Nanobody design review: a DUF4325 domain-containing protein

The chemical problem at this site was to cover a largely helical surface where hydrocarbon side chains lie among charges of both signs. A binder had to bury the former without stranding the latter. The target was a DUF4325 domain-containing protein from Bacteria candidate phyla, and the binder was a 121-residue nanobody, numbered sequentially along its chain. All structures and effects described here were computed, not measured.

Target sequence: MKTIKLIHFGKNLVSRPIAKQVFLAAEVNKFEVMFDCKGVEFMSSSFADELFAKGKDRFGKKFKITNLNNQPLLVEIIKQSFITRDKFTVV

Starting nanobody: QVQLVESGGGLVQAGGSLRLSCTASGYKRQFDTMAWYRQAPGKERELVAAIFASGFTIYADSVKGRFTISRDNTKNTVSLQMDSLKPEDTAVYYCNAVSFRSRYGREYDFWGQGTQVTVSS

Folding the sequences together gives this model.
Amino acid sequence: MKTIKLIHFGKNLVSRPIAKQVFLAAEVNKFEVMFDCKGVEFMSSSFADELFAKGKDRFGKKFKITNLNNQPLLVEIIKQSFITRDKFTVV
Amino acid sequence: QVQLVESGGGLVQAGGSLRLSCTASGYKRQFDTMAWYRQAPGKERELVAAIFASGFTIYADSVKGRFTISRDNTKNTVSLQMDSLKPEDTAVYYCNAVSFRSRYGREYDFWGQGTQVTVSS
């Protein structure tokens, strides 16, 4: 499993083009990746949508997100990106 | 009407080289991302390499050190220099280009028709 350090893309993760860059970095590793949030100060809902929500079916069960300790706003943004899309697919 | 046209594929001996090229026509702006994907028979399509408008590049581990992606933004052309080719590199190679143009997050995603690369033992 490959670690992708989100801080390498910025402290404030707000743009869809940058989210696509992270997505492609995951894709070259067959989505068997760990997203490391250490040092990230902010993530927009549009970034989380582009990376996590759009990528949900591609990631499968094996991706992880780490270093979210004491980052409750990041946790909530990421959770919300998955919940929003799941509303239309949960029976 | 946007068209992506790949060229440079063919048959080559293992250890040889090929250079793929893809030119986008009918699009007046610079793409955010240009990439090469490949698909071998009976396998899923996989990302080989990508290059961003900034010049940042991404490579699959299987091709790192052997393949080089580059782009010419003035001609909307992306190229893939493939050196030290192996039989495992045999596939149809597809050009991909992406532009983010909408305030609502809509993307324009374009694909070429593919070019065959065959590497013999």

In the starting model, which served as the first baseline, the binder's framework and CDR2 covered the target's Gln21, Leu24, Ala25, Glu27 and Val28. CDR3 reached toward the target's Arg16, Pro17, Lys20 and Glu50.

The first candidate carried p.Gly105Asp in CDR3, where glycine grazed the target's Arg16 and Lys54. With it, the binder likely ranked alongside the baseline, which was retained. The aspartate formed a salt bridge with Arg16, perhaps too exposed to water to pay much.

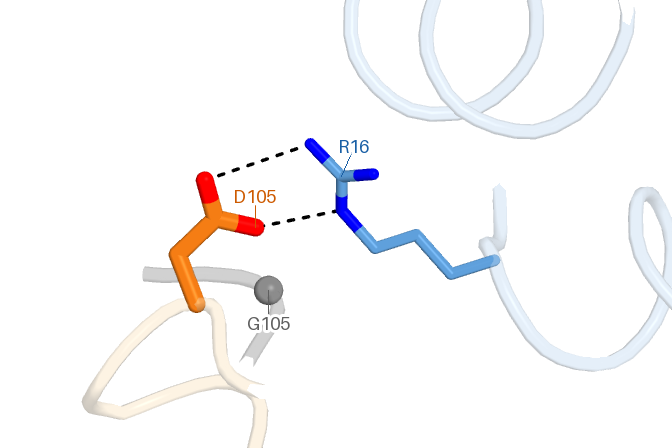
p.Gly105Asp beside the target's Arg16, with the old side chain gray, the new one orange and target residues blue. The close-ups each come from a single predicted structure, whose polar contacts are dashed; the text follows the consensus of the predictions, so the two can differ.

The next candidate paired p.Phe56Tyr and p.Tyr59Val in CDR2. Phe56 had rested on the target's Gln21, while Tyr59 brushed its Val28. On this prediction, the pair would make binding far weaker. No reliable complex emerged, so neither mutation could be blamed individually.

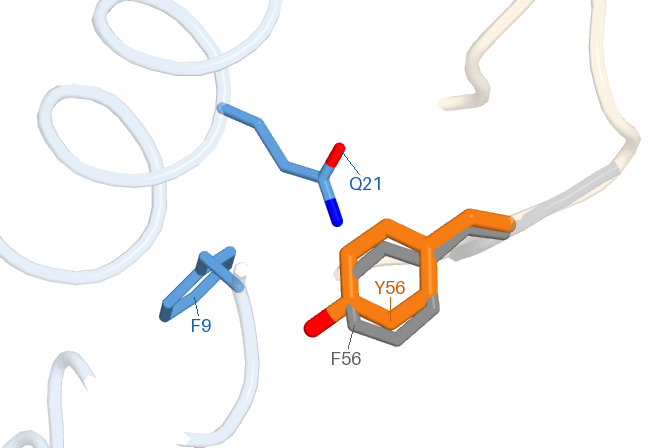
p.Phe56Tyr overlaid on the baseline pose, near the target's Phe9 and Gln21.

Another combined p.Phe56Tyr with p.Gly105Leu, changing the ring on the target's Gln21 and the glycine near its Arg16. When these were modeled, the complex was greatly destabilized, and its arrangement was uncertain. The shared tyrosine was a suspect, but it was never tested alone.

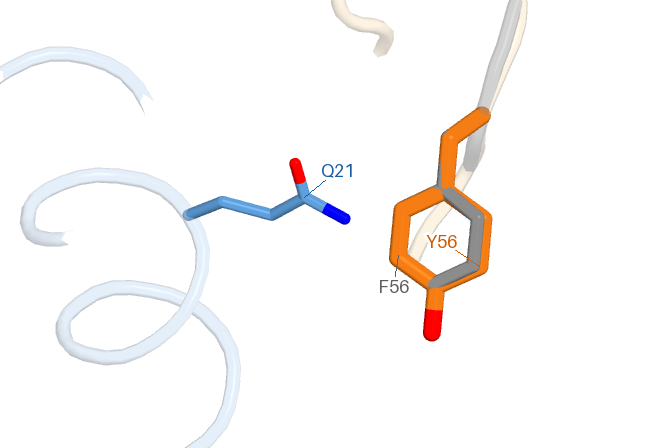
p.Phe56Tyr overlaid on the baseline pose, near the target's Gln21.

In CDR3, p.Phe100Gln replaced a ring lying against the target's Arg16, Pro17, Lys20 and Glu50. The mutation was predicted to compromise affinity. The binder could not be placed with confidence; a flexible amide was probably a poor substitute for a flat face against proline and the hydrocarbon stems of charged residues.

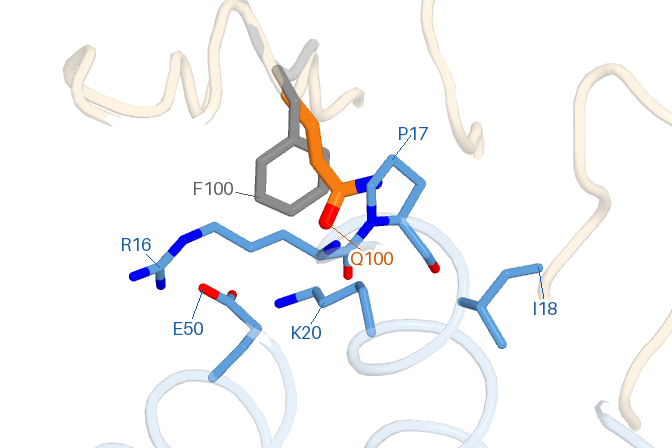
p.Phe100Gln overlaid on the baseline pose, among the target's Arg16, Pro17, Ile18, Lys20 and Glu50.

At the same contact, p.Phe100Leu exchanged the ring for a branched hydrocarbon. The binder likely ranked far below the baseline. Again there was no dependable pose, suggesting that hydrophobicity alone could not replace aromatic shape.

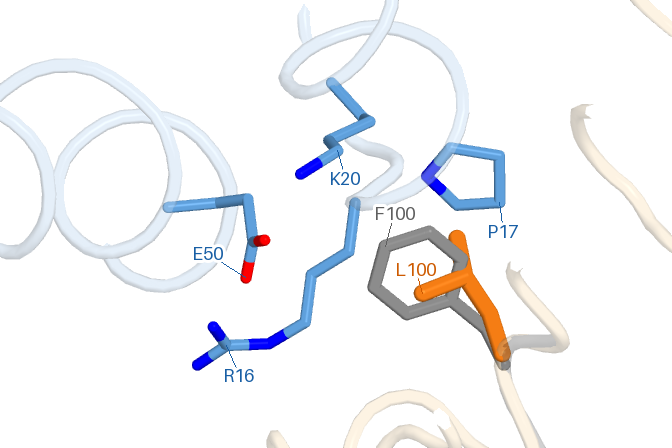
p.Phe100Leu overlaid on the baseline pose, among the target's Arg16, Pro17, Lys20 and Glu50.

The mutation p.Val98Asp altered a CDR3 residue with no persistent target contact. On this prediction, it would make binding stronger, and it entered the baseline. Asp98 formed a salt bridge with the target's Lys20, plausibly compensating a charge that the binder partly covered.

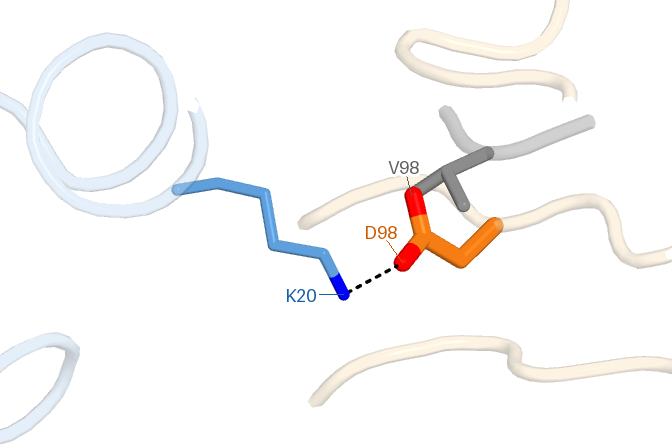
p.Val98Asp beside the target's Lys20.

Next, p.Phe56Arg replaced the CDR2 ring resting on the target's Gln21. When it was modeled, the complex was destabilized. Arginine only skimmed Gln21, and the binder's Phe52 and Ile58 lost their packing on the target's Lys20 and Gln21, respectively. In this background, it apparently found nothing to offset those losses.

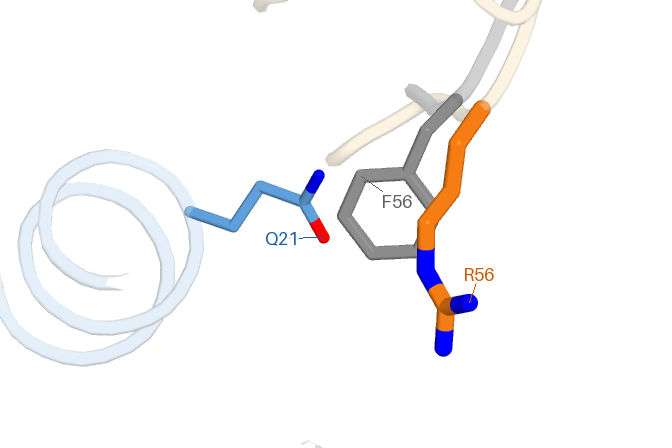
p.Phe56Arg beside the target's Gln21.

In CDR3, p.Glu107Trp removed a carboxylate that paired with the target's Lys54 but sat near its like-charged Glu50. The mutation was predicted to boost affinity and was carried forward. Tryptophan lay across the target's Arg16, Pro17, Lys20 and Glu50, and hydrogen-bonded to Glu50. Broader burial and relief of repulsion probably outweighed the lost salt bridge and some lost CDR2 packing.

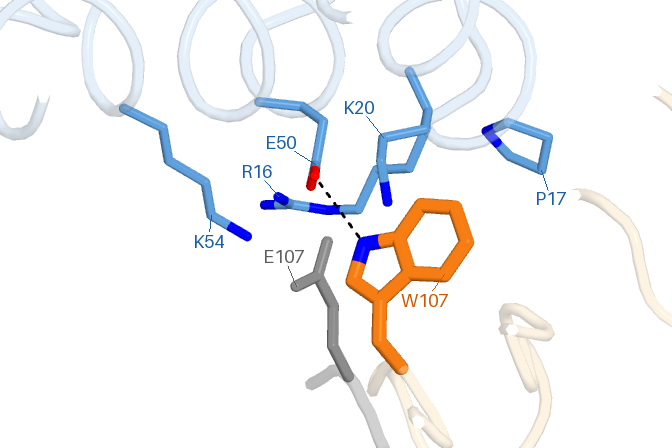
p.Glu107Trp among the target's Arg16, Pro17, Lys20, Glu50 and Lys54.

The mutation p.Ile58Phe enlarged a CDR2 side chain seated on the target's Leu24, Ala25 and Val28. With it, the binder likely ranked far below the baseline. No credible pose was found; the ring may have been too bulky for a patch that isoleucine already fitted.

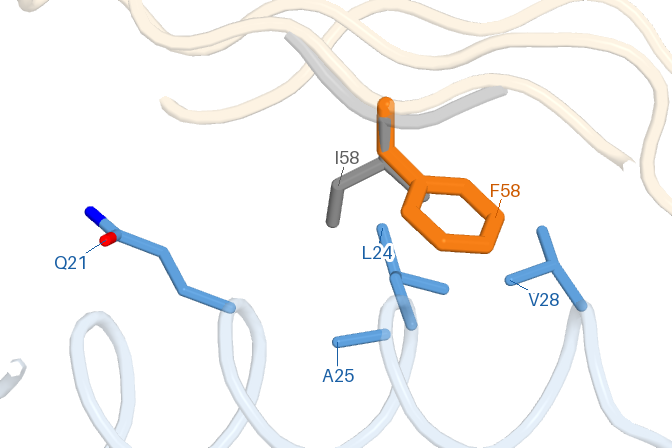
p.Ile58Phe overlaid on the baseline pose, near the target's Gln21, Leu24, Ala25 and Val28.

One candidate combined p.Lys28Ser in CDR1, p.Ser54Asn in CDR2, and p.Phe100Tyr and p.Gly105Asp in CDR3. Of the old residues, only Phe100 made steady contact, with the target's Arg16 and Pro17. On this prediction, the set would make binding stronger, and all four joined the baseline. Tyr100 preserved the ring's packing, Asp105 paired with Arg16, Asn54 grazed the target's Gln21, and Ser28 made no lasting contact. The binder's Asp61 lost a salt bridge to the target's Lys2. No single mutation could be credited.

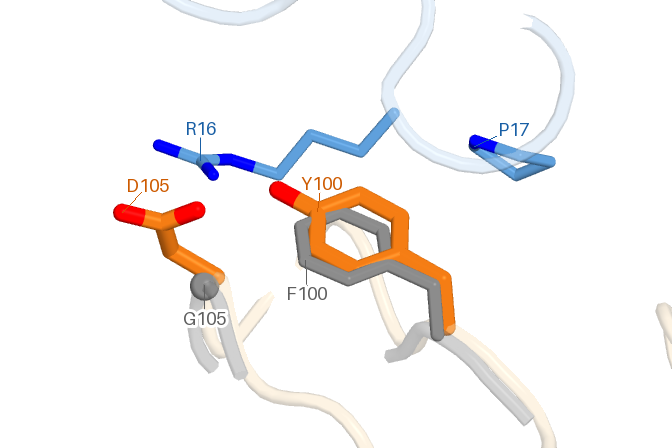
p.Phe100Tyr and p.Gly105Asp beside the target's Arg16 and Pro17.

Together, p.Phe52Gln and p.Tyr100Glu removed a CDR2 ring from the target's Gln21 and Leu24 and a CDR3 ring from its Arg16 and Pro17. When they were modeled, the complex was destabilized. Gln52 hydrogen-bonded to Gln21 and the Pro17 backbone but left Leu24, while Glu100 made no steady contact. New hydrogen bonds and small packing gains nearby apparently could not repay the loss of both rings.

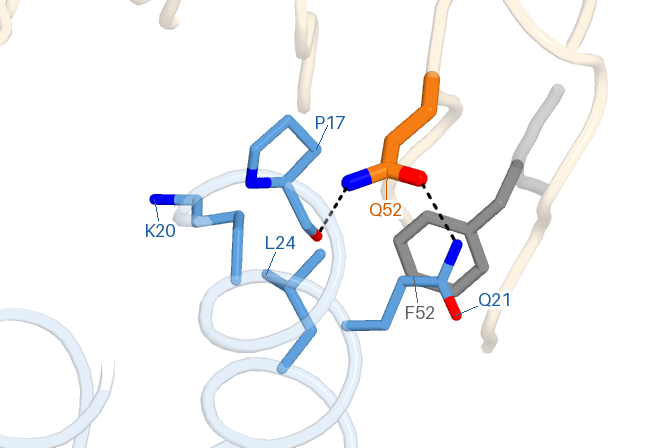
p.Phe52Gln among the target's Pro17, Lys20, Gln21 and Leu24.

The mutation p.Asp105His replaced the CDR3 partner of the target's Arg16. It was predicted to spare affinity, and the baseline kept aspartate. Histidine made no lasting contact, which reinforced the impression that this salt bridge contributed little.

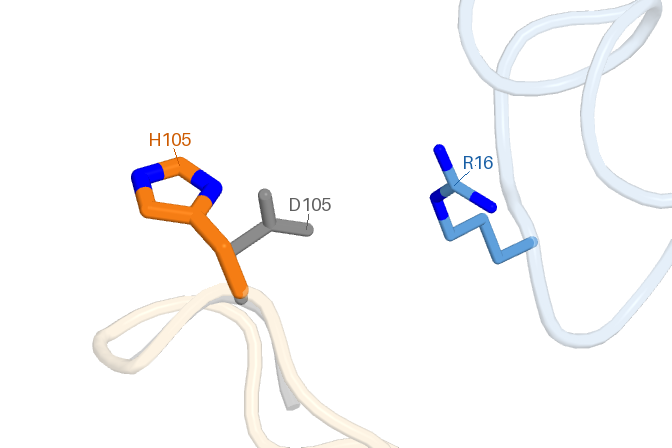
p.Asp105His near the target's Arg16.

The reversion p.Trp107Glu took the indole off the target's Arg16, Pro17, Lys20 and Glu50. With it, the binder likely ranked below the baseline. Glutamate bridged to the target's Lys20 and Lys54 but again sat near Glu50. Those ion pairs seemed to be worth less than the ring's coverage and hydrogen bond.

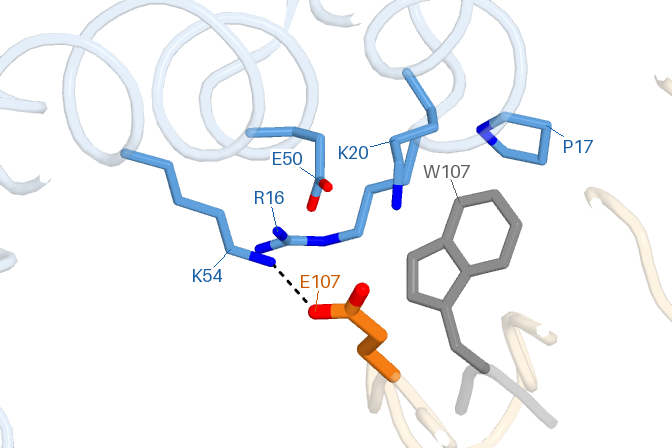
p.Trp107Glu among the target's Arg16, Pro17, Lys20, Glu50 and Lys54.

In CDR2, p.Phe52Asn and p.Tyr59Phe changed the ring on the target's Gln21 and Leu24 and the one brushing its Val28. On this prediction, they would make binding far weaker. Asn52 hydrogen-bonded to Gln21 without covering Leu24, while Phe59 kept the same glancing contact. Lost packing at position 52 was the likelier cause, though it was not isolated.

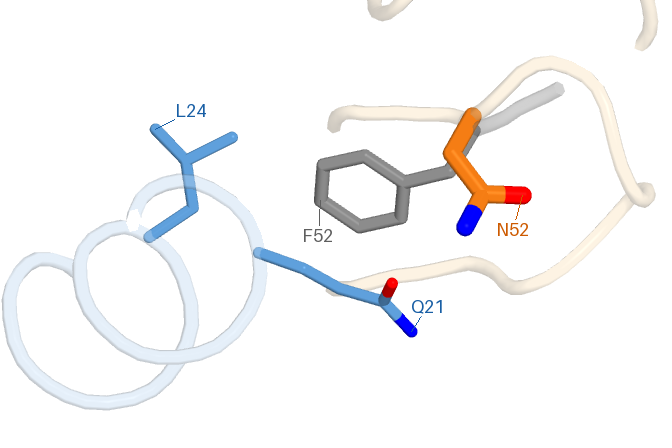
p.Phe52Asn beside the target's Gln21 and Leu24.

A CDR3 candidate joined p.Tyr104Thr, at a position without steady contact, to p.Trp107Glu, which again removed the indole from the target's Arg16, Pro17, Lys20 and Glu50. When the pair was modeled, the complex was destabilized. Thr104 touched the target's Ser46 and made a backbone hydrogen bond to Arg16, but the binder's Asp105 lost its salt bridge. Glu107 paired with the target's Lys54, still close to Glu50. The loop's new contacts apparently did not replace the tryptophan.

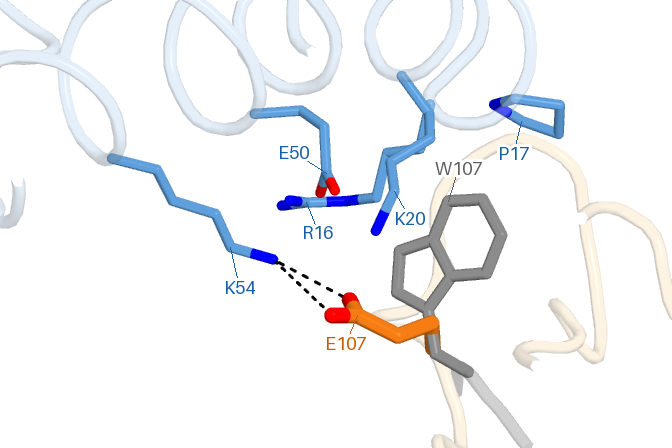
p.Trp107Glu among the target's Arg16, Pro17, Lys20, Glu50 and Lys54.

Another candidate combined p.Thr33Ser in CDR1 with p.Phe56Arg in CDR2. Thr33 had grazed the target's Lys20 and Leu24, and Phe56 by now only brushed its Phe9 and Gln21. The pair was predicted to boost affinity and entered the baseline. Ser33 made no steady contact, whereas Arg56 lay on Phe9 and hydrogen-bonded to the target's Gln21 and His8 backbone. The binder's Asp61 regained its salt bridge to the target's Lys2. Since arginine alone had fared worse earlier, its fit may have depended on Ser33 or the intervening mutations.

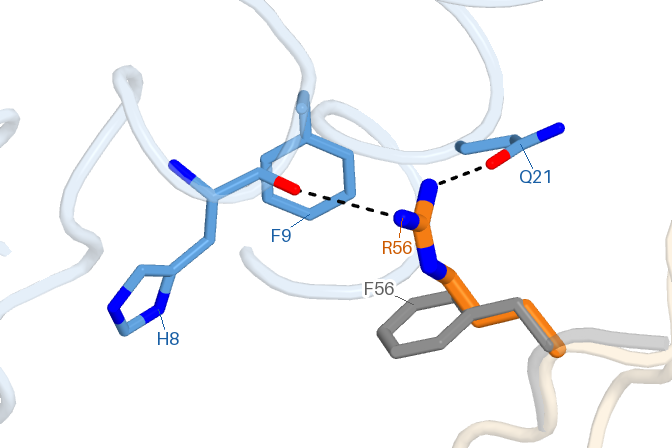
p.Phe56Arg among the target's His8, Phe9 and Gln21.

The combination of p.Ser33Arg, p.Ile58Val, p.Asp98Ala and p.Trp107Phe spanned all three CDRs. Ser33 had been free, Ile58 covered the target's Leu24, Ala25 and Val28, Asp98 paired with its Lys20, and Trp107 covered the patch around its Glu50. The binder likely ranked far below the baseline. With no trustworthy pose, the cost could not be apportioned, although three established contacts had been trimmed at once.

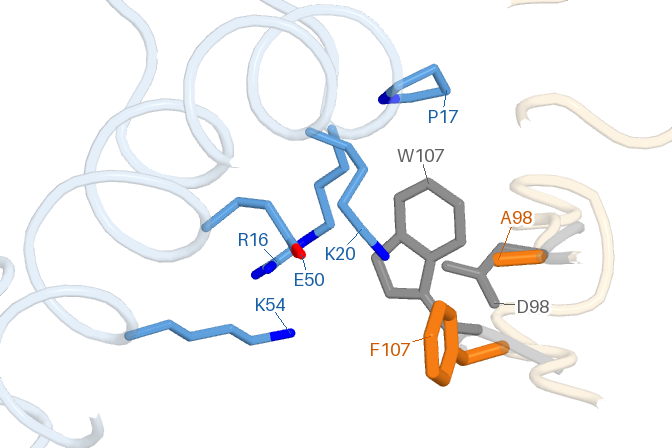
p.Trp107Phe and p.Asp98Ala overlaid on the baseline pose, among the target's Arg16, Pro17, Lys20, Glu50 and Lys54.

The mutation p.Ser102Gly changed a CDR3 residue with no regular target contact. On this prediction, it would make binding essentially no different, and serine stayed. Glycine also stood clear of the target, consistent with a position outside the interface.

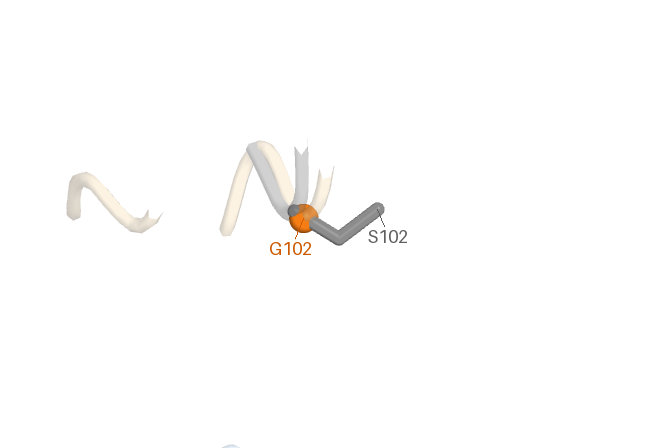
p.Ser102Gly, with no target residue near enough to be drawn.

The best design therefore carried p.Lys28Ser, p.Thr33Ser, p.Ser54Asn, p.Phe56Arg, p.Val98Asp, p.Phe100Tyr, p.Gly105Asp and p.Glu107Trp. It had a confidently modeled interface and was predicted to bind far better than the starting nanobody.

Final sequence: QVQLVESGGGLVQAGGSLRLSCTASGYSRQFDSMAWYRQAPGKERELVAAIFANGRTIYADSVKGRFTISRDNTKNTVSLQMDSLKPEDTAVYYCNADSYRSRYDRWYDFWGQGTQVTVSS

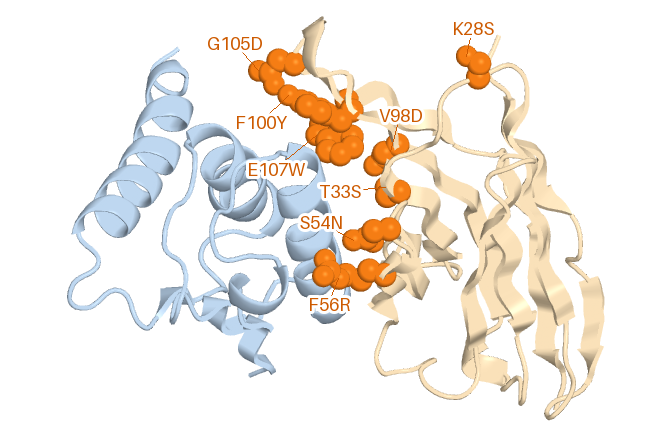
The final complex, with the target pale blue, the binder pale orange and side chains that differ from the start as orange spheres.

The predictions favored aromatic cover over the target's Arg16 and Pro17, supplied by phenylalanine or tyrosine at binder position 100 and tryptophan at 107, which also hydrogen-bonded to the target's Glu50. They favored aspartate at 98 opposite the target's Lys20, whereas the salt bridge from 105 appeared optional. The target's Leu24, Ala25 and Val28 were best served by keeping the binder's Phe52 and Ile58, and arginine at 56 was favored only in the later background with Ser33. The framework's Tyr37, Glu46 and Leu47 met the target's Glu27, Lys30 and hydrophobic patch but were never varied. The changes to avoid were a nonaromatic residue at 100, glutamate at 107, a bulky ring at 58 and, less certainly, tyrosine at 56 or a polar amide at 52.